# Substitutions in a minibinder against a NUDIX protein

The target is a NUDIX domain-containing protein from Verrucomicrobiota.

Target sequence: MKSAPNHIKFCPSCGDCSIEPQDDVSVLCSTCGFELFFSPATSAAALIEDASGKLLVIKRNKEPSKGAFGLPGGFADPNETLENTLIREVKEEVNLNLVSWSFLGGWPNKYPFKSVIYSVVDTYFTAKVESFDGMDSCQEELQSIHFVDPDKIDPKEWAFPSLQNAIQLYLSQRNRSE

Starting binder: SRAEKYRKKAKEAYQQAREKAIEKGKSEKAIEGLKLQYESLKEIAESEDAGLEDLKFFLWMIMLQLQAQ

Predicted starting complex, target first:
């Protein structure tokens, strides 16, 4: 499985095929000097509690991490703030409207799929919804929505190391405020 | 659909990159390179078991081509 620089075959500036990886995060064209650095992609995901303190989670139907719990969220689009990413992805994935949010933290992750691995920074926000009325999974993602007690979930059940870290921090903050 | 949305956005980004390259007077080789790179990444995104995250990766990589213009 190869990193993103290894999938650049033609220089986007001059078109020559002498563009080569310098490392796992950059390419350089020896013909025209074009250089590109592959910054980590950035995601935002929401920790949304119901009235009993359970978290809204999505159980994955496909690899990677099939059967593990994730949160509603996704990658930022170009020119999008993380908060707008959060609002958009929650609406798209579970059809809920956020009314407030607070930054919890961000952690690195790697997304392997097909022949590509790329580096990401996953960010997490605690968030509140206007209501749960109309909650529904998007028709193109065959995923199930659940409410779980995060205290009772084996850490290995979370889909990503970044999410395990986010849940650990979230629980520690909840315990201090009680 | 979100899949159709990402495919459409990637195609639009490629077309914009091509248009900007033409406006700047880039060579035929540079313009053809954009097309060949787009098709190579599209092939990866349309492979068996490709999902929504593969399409997001495809869009992101094409946006890098556009930014290079």
């Amino acid at each position: 499985m190869k990193s993103a620089p290894n999938h650049i075959k033609f220089c986007p500036s001059c078109g020559d095929c002498s563009i080569e990886p310098q490392d796992d995060v950059s390419v350089l064209c020896s013909t025209c000097g074009f250089e590109l650095f592959f910054s980590p992609a950035t995601s935002a995901a929401a920790l949304i509690e119901d009235a009993s303190g359970k978290l809204l989670v999505i159980k994955r139907n496909k690899e990677p991490s099939k059967g593990a719990f994730g949160l509603p969220g996704g990658f930022a689009d170009p020119n999008e703030t993380l908060e707008n990413t959060l609002i958009r992805e929650v609406k798209e994935e579970v059809n809920l409207n956020l009314v407030s949010w607070s930054f919890l933290g961000g952690w690195p992750n790697k997304y392997p799929f097909k022949s590509v691995i790329y580096s990401v920074v996953d960010t997490y926000f605690t968030a509140k919804v206007e209501s749960f009325d109309g909650m529904d999974s998007c028709q193109e993602e065959l995923q199930s929505i659940h409410f779980v007690d995060p205290d009772k979930i084996d850490p290995k059940e979370w889909a990503f190391p970044s999410l395990q870290n986010a849940i650990q921090l979230y629980l520690s903050q909840r315990n201090r405020s009680e | 659909s979100r899949a159709e949305k990402y495919r459409k956005k990637a195609k639009e980004a490629y077309q914009q990159a091509r248009e900007k390259a033409i406006e700047k007077g880039k060579s035929e080789k540079a313009i053809e390179g954009l097309k060949l790179q787009y098709e190579s990444l599209k092939e990866i995104a349309e492979s068996e078991d490709a999902g929504l995250e593969d399409l997001k990766f495809f869009l992101w990589m094409i946006m890098l081509q556009l930014q290079a213009q």

All structures and outcomes here are computer predictions, with nothing measured in a laboratory.

## Helix 2 and the binder's N-terminal end

The first design is Q37→W/M61→I. In the starting binder, our initial reference, Q37 hydrogen-bonds to the backbone of target H7, K9 and F10, while M61 rests against target A4, I8 and F38. Predicted binding is much weaker, and the complex cannot be modelled reliably. Tryptophan probably cannot reproduce the amide's backbone bonds, though the isoleucine may share the blame.

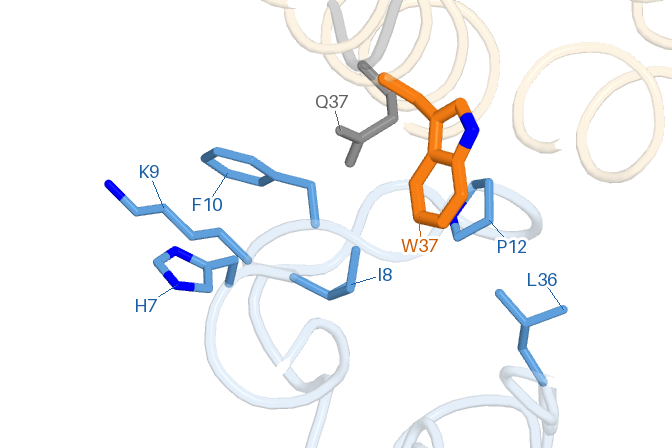
Q37→W beside target H7, I8, K9 and F10, with the old side chain gray, the new one orange and target residues blue. Each close-up shows one of several predicted models, with close polar atoms joined by dashes; the text counts only contacts that most of the models share.

K29→E/Q37→R replaces the same glutamine, along with a lysine that forms a salt bridge to target D16. The modelled interaction gets far weaker, with no dependable placement of the binder. Glutamate would face a like charge, and arginine may be too long for the backbone site.

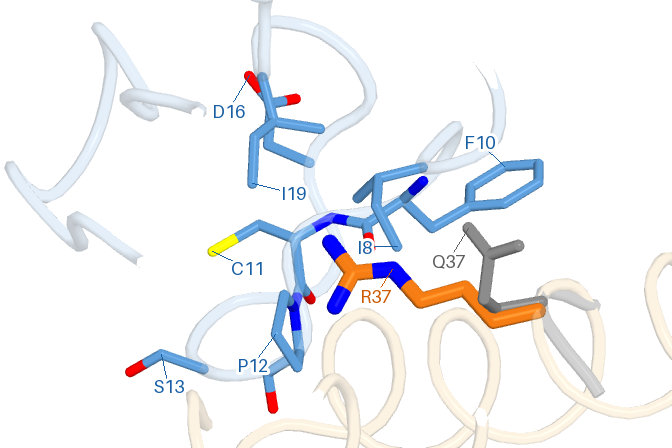
Q37→R, laid onto the earlier design's pose, near target I8, F10 and P12.

S1→Y enlarges a residue that only grazes target E140. This design is a poorer predicted binder, and its position on the target is uncertain. So marginal an original contact does not explain the loss.

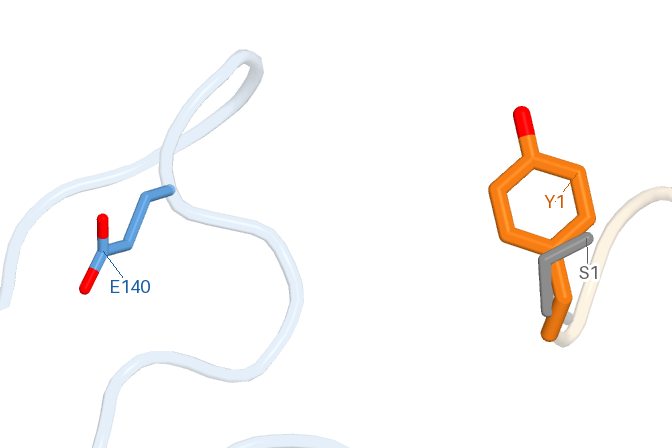
S1→Y next to target E140.

In L36→Y, the outgoing leucine lies against target F10. Predicted binding is sharply reduced, and no convincing complex emerges. This single substitution suggests that the contact suits a compact aliphatic group better than a longer ring with a polar tip.

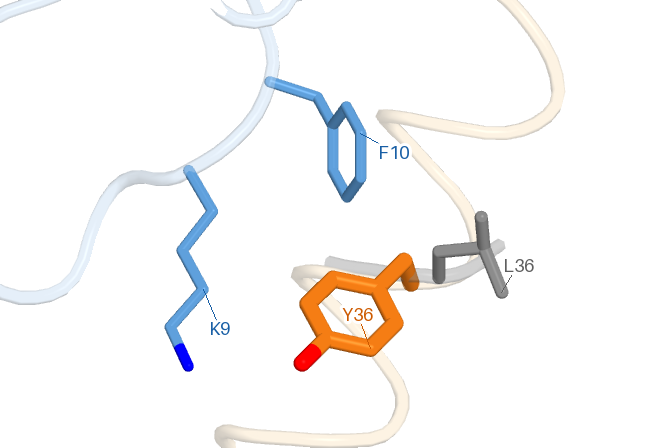
L36→Y with target K9 and F10.

K9→E reverses a binder charge paired with target D77. Predicted binding is essentially unchanged, and the starting binder remains the reference. The glutamate makes no lasting contact, but binder R2 and Y6 now engage target D77, which may compensate.

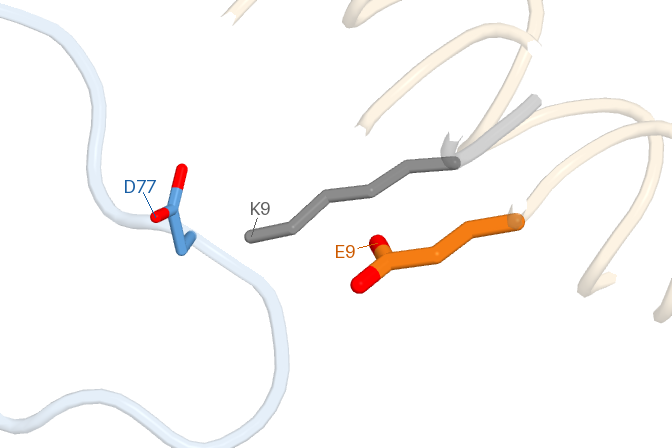
K9→E near target D77.

## Helix 3 and the target's aromatic surface

F57→I alters a binder residue touching target A4, F113, V116 and Y118. The modelled interaction gets stronger, and this design becomes the reference. Isoleucine keeps target F113 and Y118 and exchanges the other partners for F75 and Y111. A compact hydrophobic side chain seems to settle well among these rings.

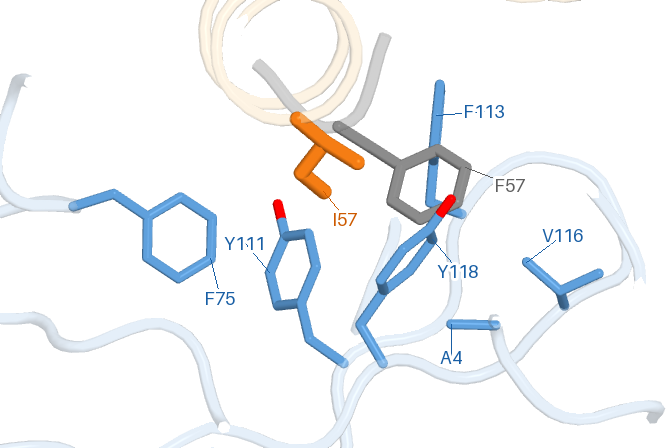
F57→I among target F75, Y111, F113 and Y118.

I57→F/M61→L restores the phenylalanine in that cluster and replaces a methionine touching target I8, F38 and Y118. Predicted binding stays about level, so the reference stands. F57 now reaches the same rings as isoleucine, while L61 meets target F113 and Y118. Isoleucine is therefore not uniquely suited here, and the fit at 57 may depend on its neighbor at 61.

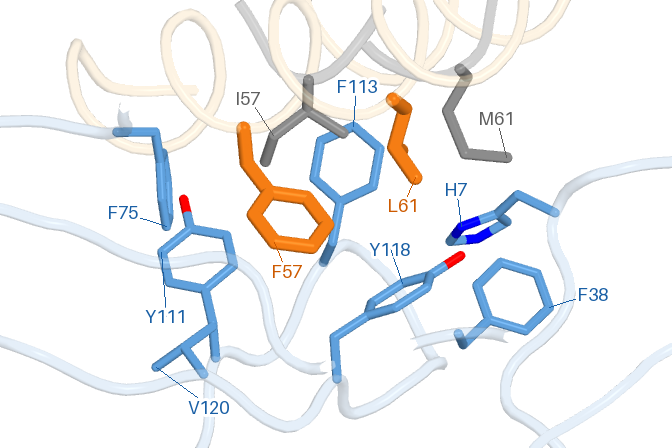
I57→F/M61→L with target F38, F75, Y111, F113 and Y118.

Next comes L52→V/W60→R. The leucine contacts target E141, including through a backbone hydrogen bond, and the tryptophan lies against target F38 and Y118. Predicted binding is much stronger, and both substitutions are carried forward. V52 preserves the leucine's contacts. R60 hydrogen-bonds to target S39 and rests on A41 and Y118, while binder E53 gains a bond to the backbone of target F75. Arginine's greasy stem and polar head plausibly suit this mixed surface, but its contribution cannot be separated from valine's.

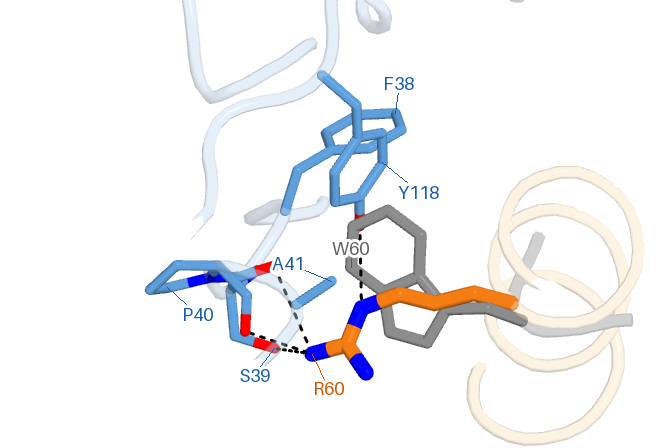
W60→R beside target F38, S39, A41 and Y118.

## Around the target's cysteine loop and central face

A30→N/D49→W changes an alanine sitting against target C14 and an aspartate salt-bridged to target K114. By the model, this design is far less likely to bind. N30 gains a hydrogen bond to the C14 backbone, but binder K26 and K29 lose contacts with target S13, G15 and D16. W49 touches target K114 without the charge pairing. A displaced loop contact and a lost salt bridge could each outweigh the new bond.

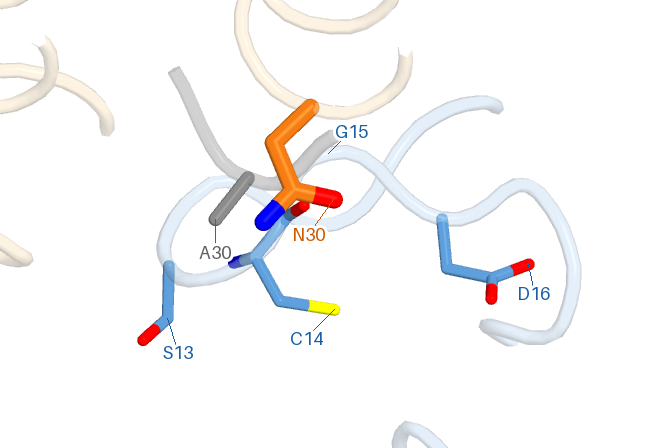
A30→N against target S13, C14, G15 and D16.

M61→Q acts on a methionine that now touches target A4 and Y118. Predicted binding is reduced. Glutamine retains only Y118, and binder V52 loses its backbone bond to target E141. Although similar in length, the polar amide probably suits this hydrophobic patch less well.

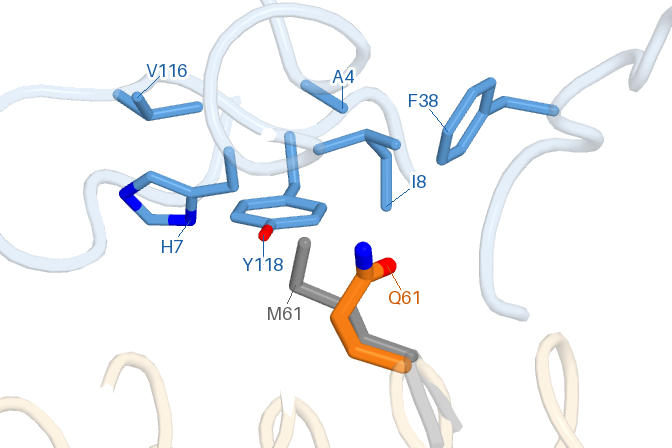
M61→Q near target A4, F38 and Y118.

In A3→K/K56→F, the alanine has a backbone bond to target E140. The lysine lies along target F75, bonds to its backbone and pairs with target E89. The modelled interaction gets weaker. K3 approaches the like charge of target K62, while F56 touches target F75 and A76 but supplies neither polar link. Losing those links is a plausible cause, though this pair does not isolate it.

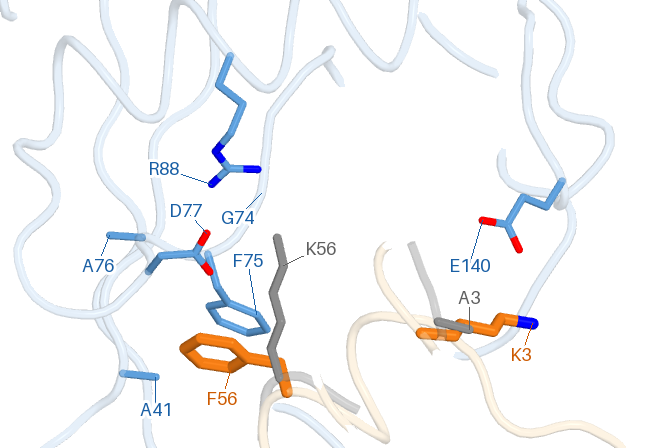
K56→F/A3→K with target F75, A76, R88 and E140.

Y6→K/A30→G/Q65→N removes a tyrosine hydrogen-bonded to target D77, the methyl group against target C14 and a glutamine that brushes target P12. The result is a much poorer predicted binder, with no trustworthy docked arrangement. Glycine may loosen helix 2 as well as give up packing, but any of the substitutions could contribute.

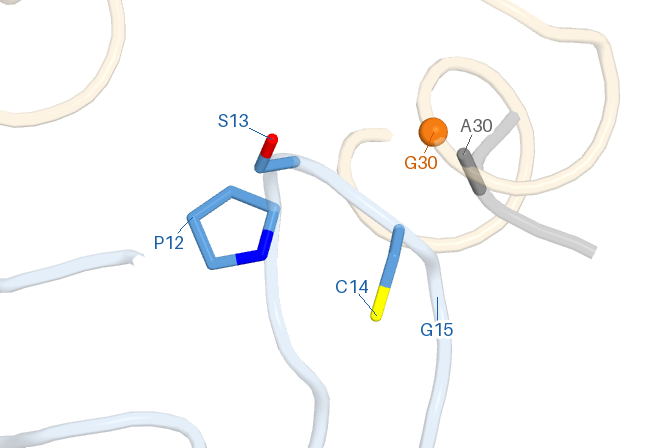
A30→G beside target P12, S13 and C14.

L64→K/Q65→I/A68→T reworks the end of helix 3, where L64 meets target L36 and F38, Q65 skims target P12, and A68 touches target P12 and F34. Predicted binding is weaker. K64 keeps the leucine's partners, I65 lies against target I8 and P12, and T68 retains only F34. Placing a charge on a hydrophobic surface may cost more than the added packing returns.

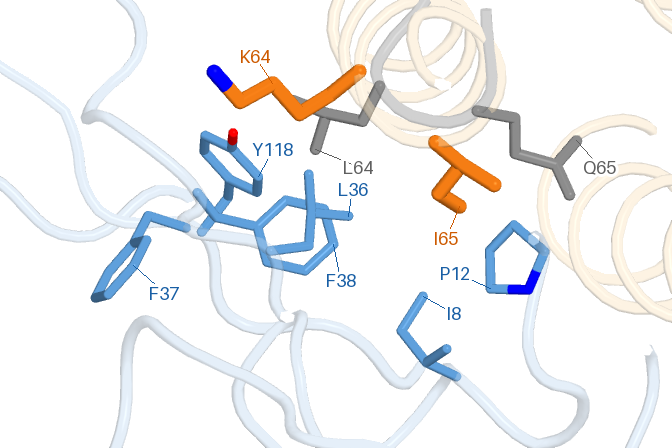
L64→K/Q65→I with target I8, P12, L36 and F38.

## The acidic patch, the aromatic cluster and the target's N-terminal segment

R2→K/E53→Y/I57→E changes an arginine paired with target E89 and E92, a glutamate bonded to the backbone of target F75, and the isoleucine among the aromatic rings. Predicted binding falls steeply, and the model finds no credible way to seat the binder. Burying a carboxylate at 57 is a likely liability, although the other substitutions could matter too.

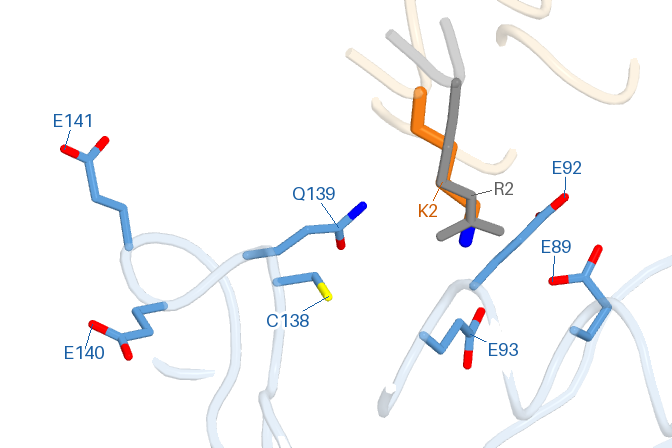
R2→K near target E89, E92 and E140.

L41→I/I57→V swaps a leucine that just reaches target H7 and shortens the isoleucine contacting target F75, Y111, F113 and Y118. This design is less likely to bind, by the model. I41 has no persistent partner, V57 loses target F75, and binder R60 leaves target Y118. Valine may be too small for the space, though it is not tested alone.

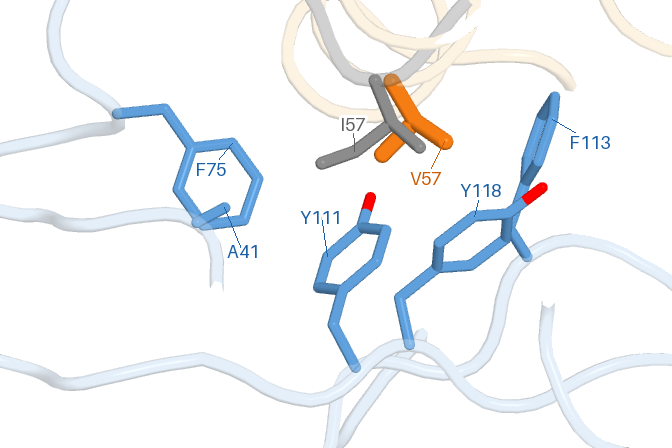
I57→V among target F75, Y111, F113 and Y118.

K5→H replaces another binder lysine salt-bridged to target D77. Predicted binding hardly moves, and the reference is kept. Histidine forms no stable contact, so this bridge appears dispensable, perhaps because binder Y6 also holds D77.

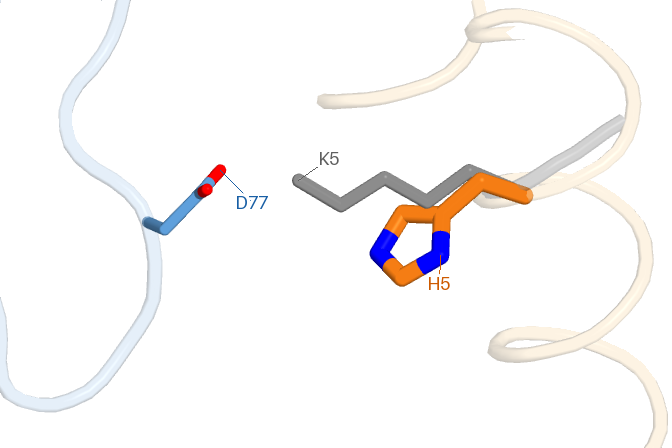
K5→H near target D77.

A3→K/Q37→N/I44→L changes the alanine whose backbone bonds to target E140, the glutamine bonded to the backbone of target H7, K9 and F10, and an isoleucine against target K114. Predicted binding is improved, making this the new reference. K3 forms a salt bridge with target E140 despite the nearby target K62. N37 keeps the bonds to K9 and F10, and L44 touches target H7 as well as K114. Unlike tryptophan or arginine, asparagine preserves the amide, which may explain why it is accommodated. No substitution earns individual credit, particularly as K3 also appeared in a design with weaker predicted binding.

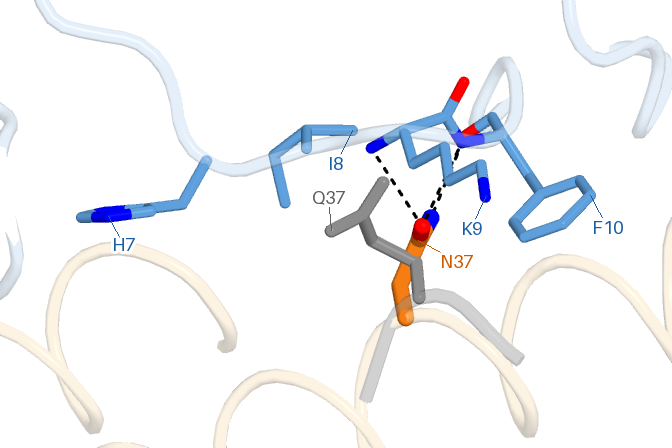
Q37→N alongside target H7, I8, K9 and F10.

## What the target asks of a binder

The best design carries A3→K/Q37→N/I44→L/L52→V/F57→I/W60→R. It is a far better predicted binder than the starting sequence, and its interface is modelled with confidence.

Its sequence: SRKEKYRKKAKEAYQQAREKAIEKGKSEKAIEGLKLNYESLKELAESEDAGVEDLKIFLRMIMLQLQAQ

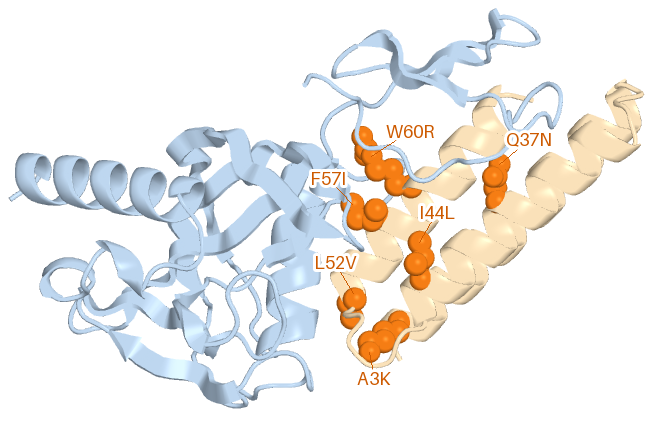
The whole final complex, with the target pale blue, the binder pale orange and side chains that differ from the start as orange spheres.

Along helix 2, the predictions favor an amide at binder position 37 for the backbone of target K9 and F10, leucine at 36 against target F10, and alanine at 30 against target C14. Larger residues at these positions, or glycine at 30, accompany large predicted losses, although only position 36 is tested alone.

Along helix 3, they favor a hydrophobic residue at 57, with isoleucine a good fit among target F75, Y111, F113 and Y118. Positions 61 and 64, beside target F38, are best kept nonpolar. Polar groups belong where they find partners: binder R60 at target S39, and binder E53 and K56 at the backbone of target F75.

Around the edges, the favored designs pair binder R2 with target E89 and E92, K3 with target E140, K29 with target D16, and D49 with target K114, though none of these pairs is tested in isolation. The bridges from binder K5 or K9 to target D77 appear optional. Above all, the predictions argue against putting charges or amides on the hydrophobic surfaces, and against trading well-placed hydrogen bonds for bulk.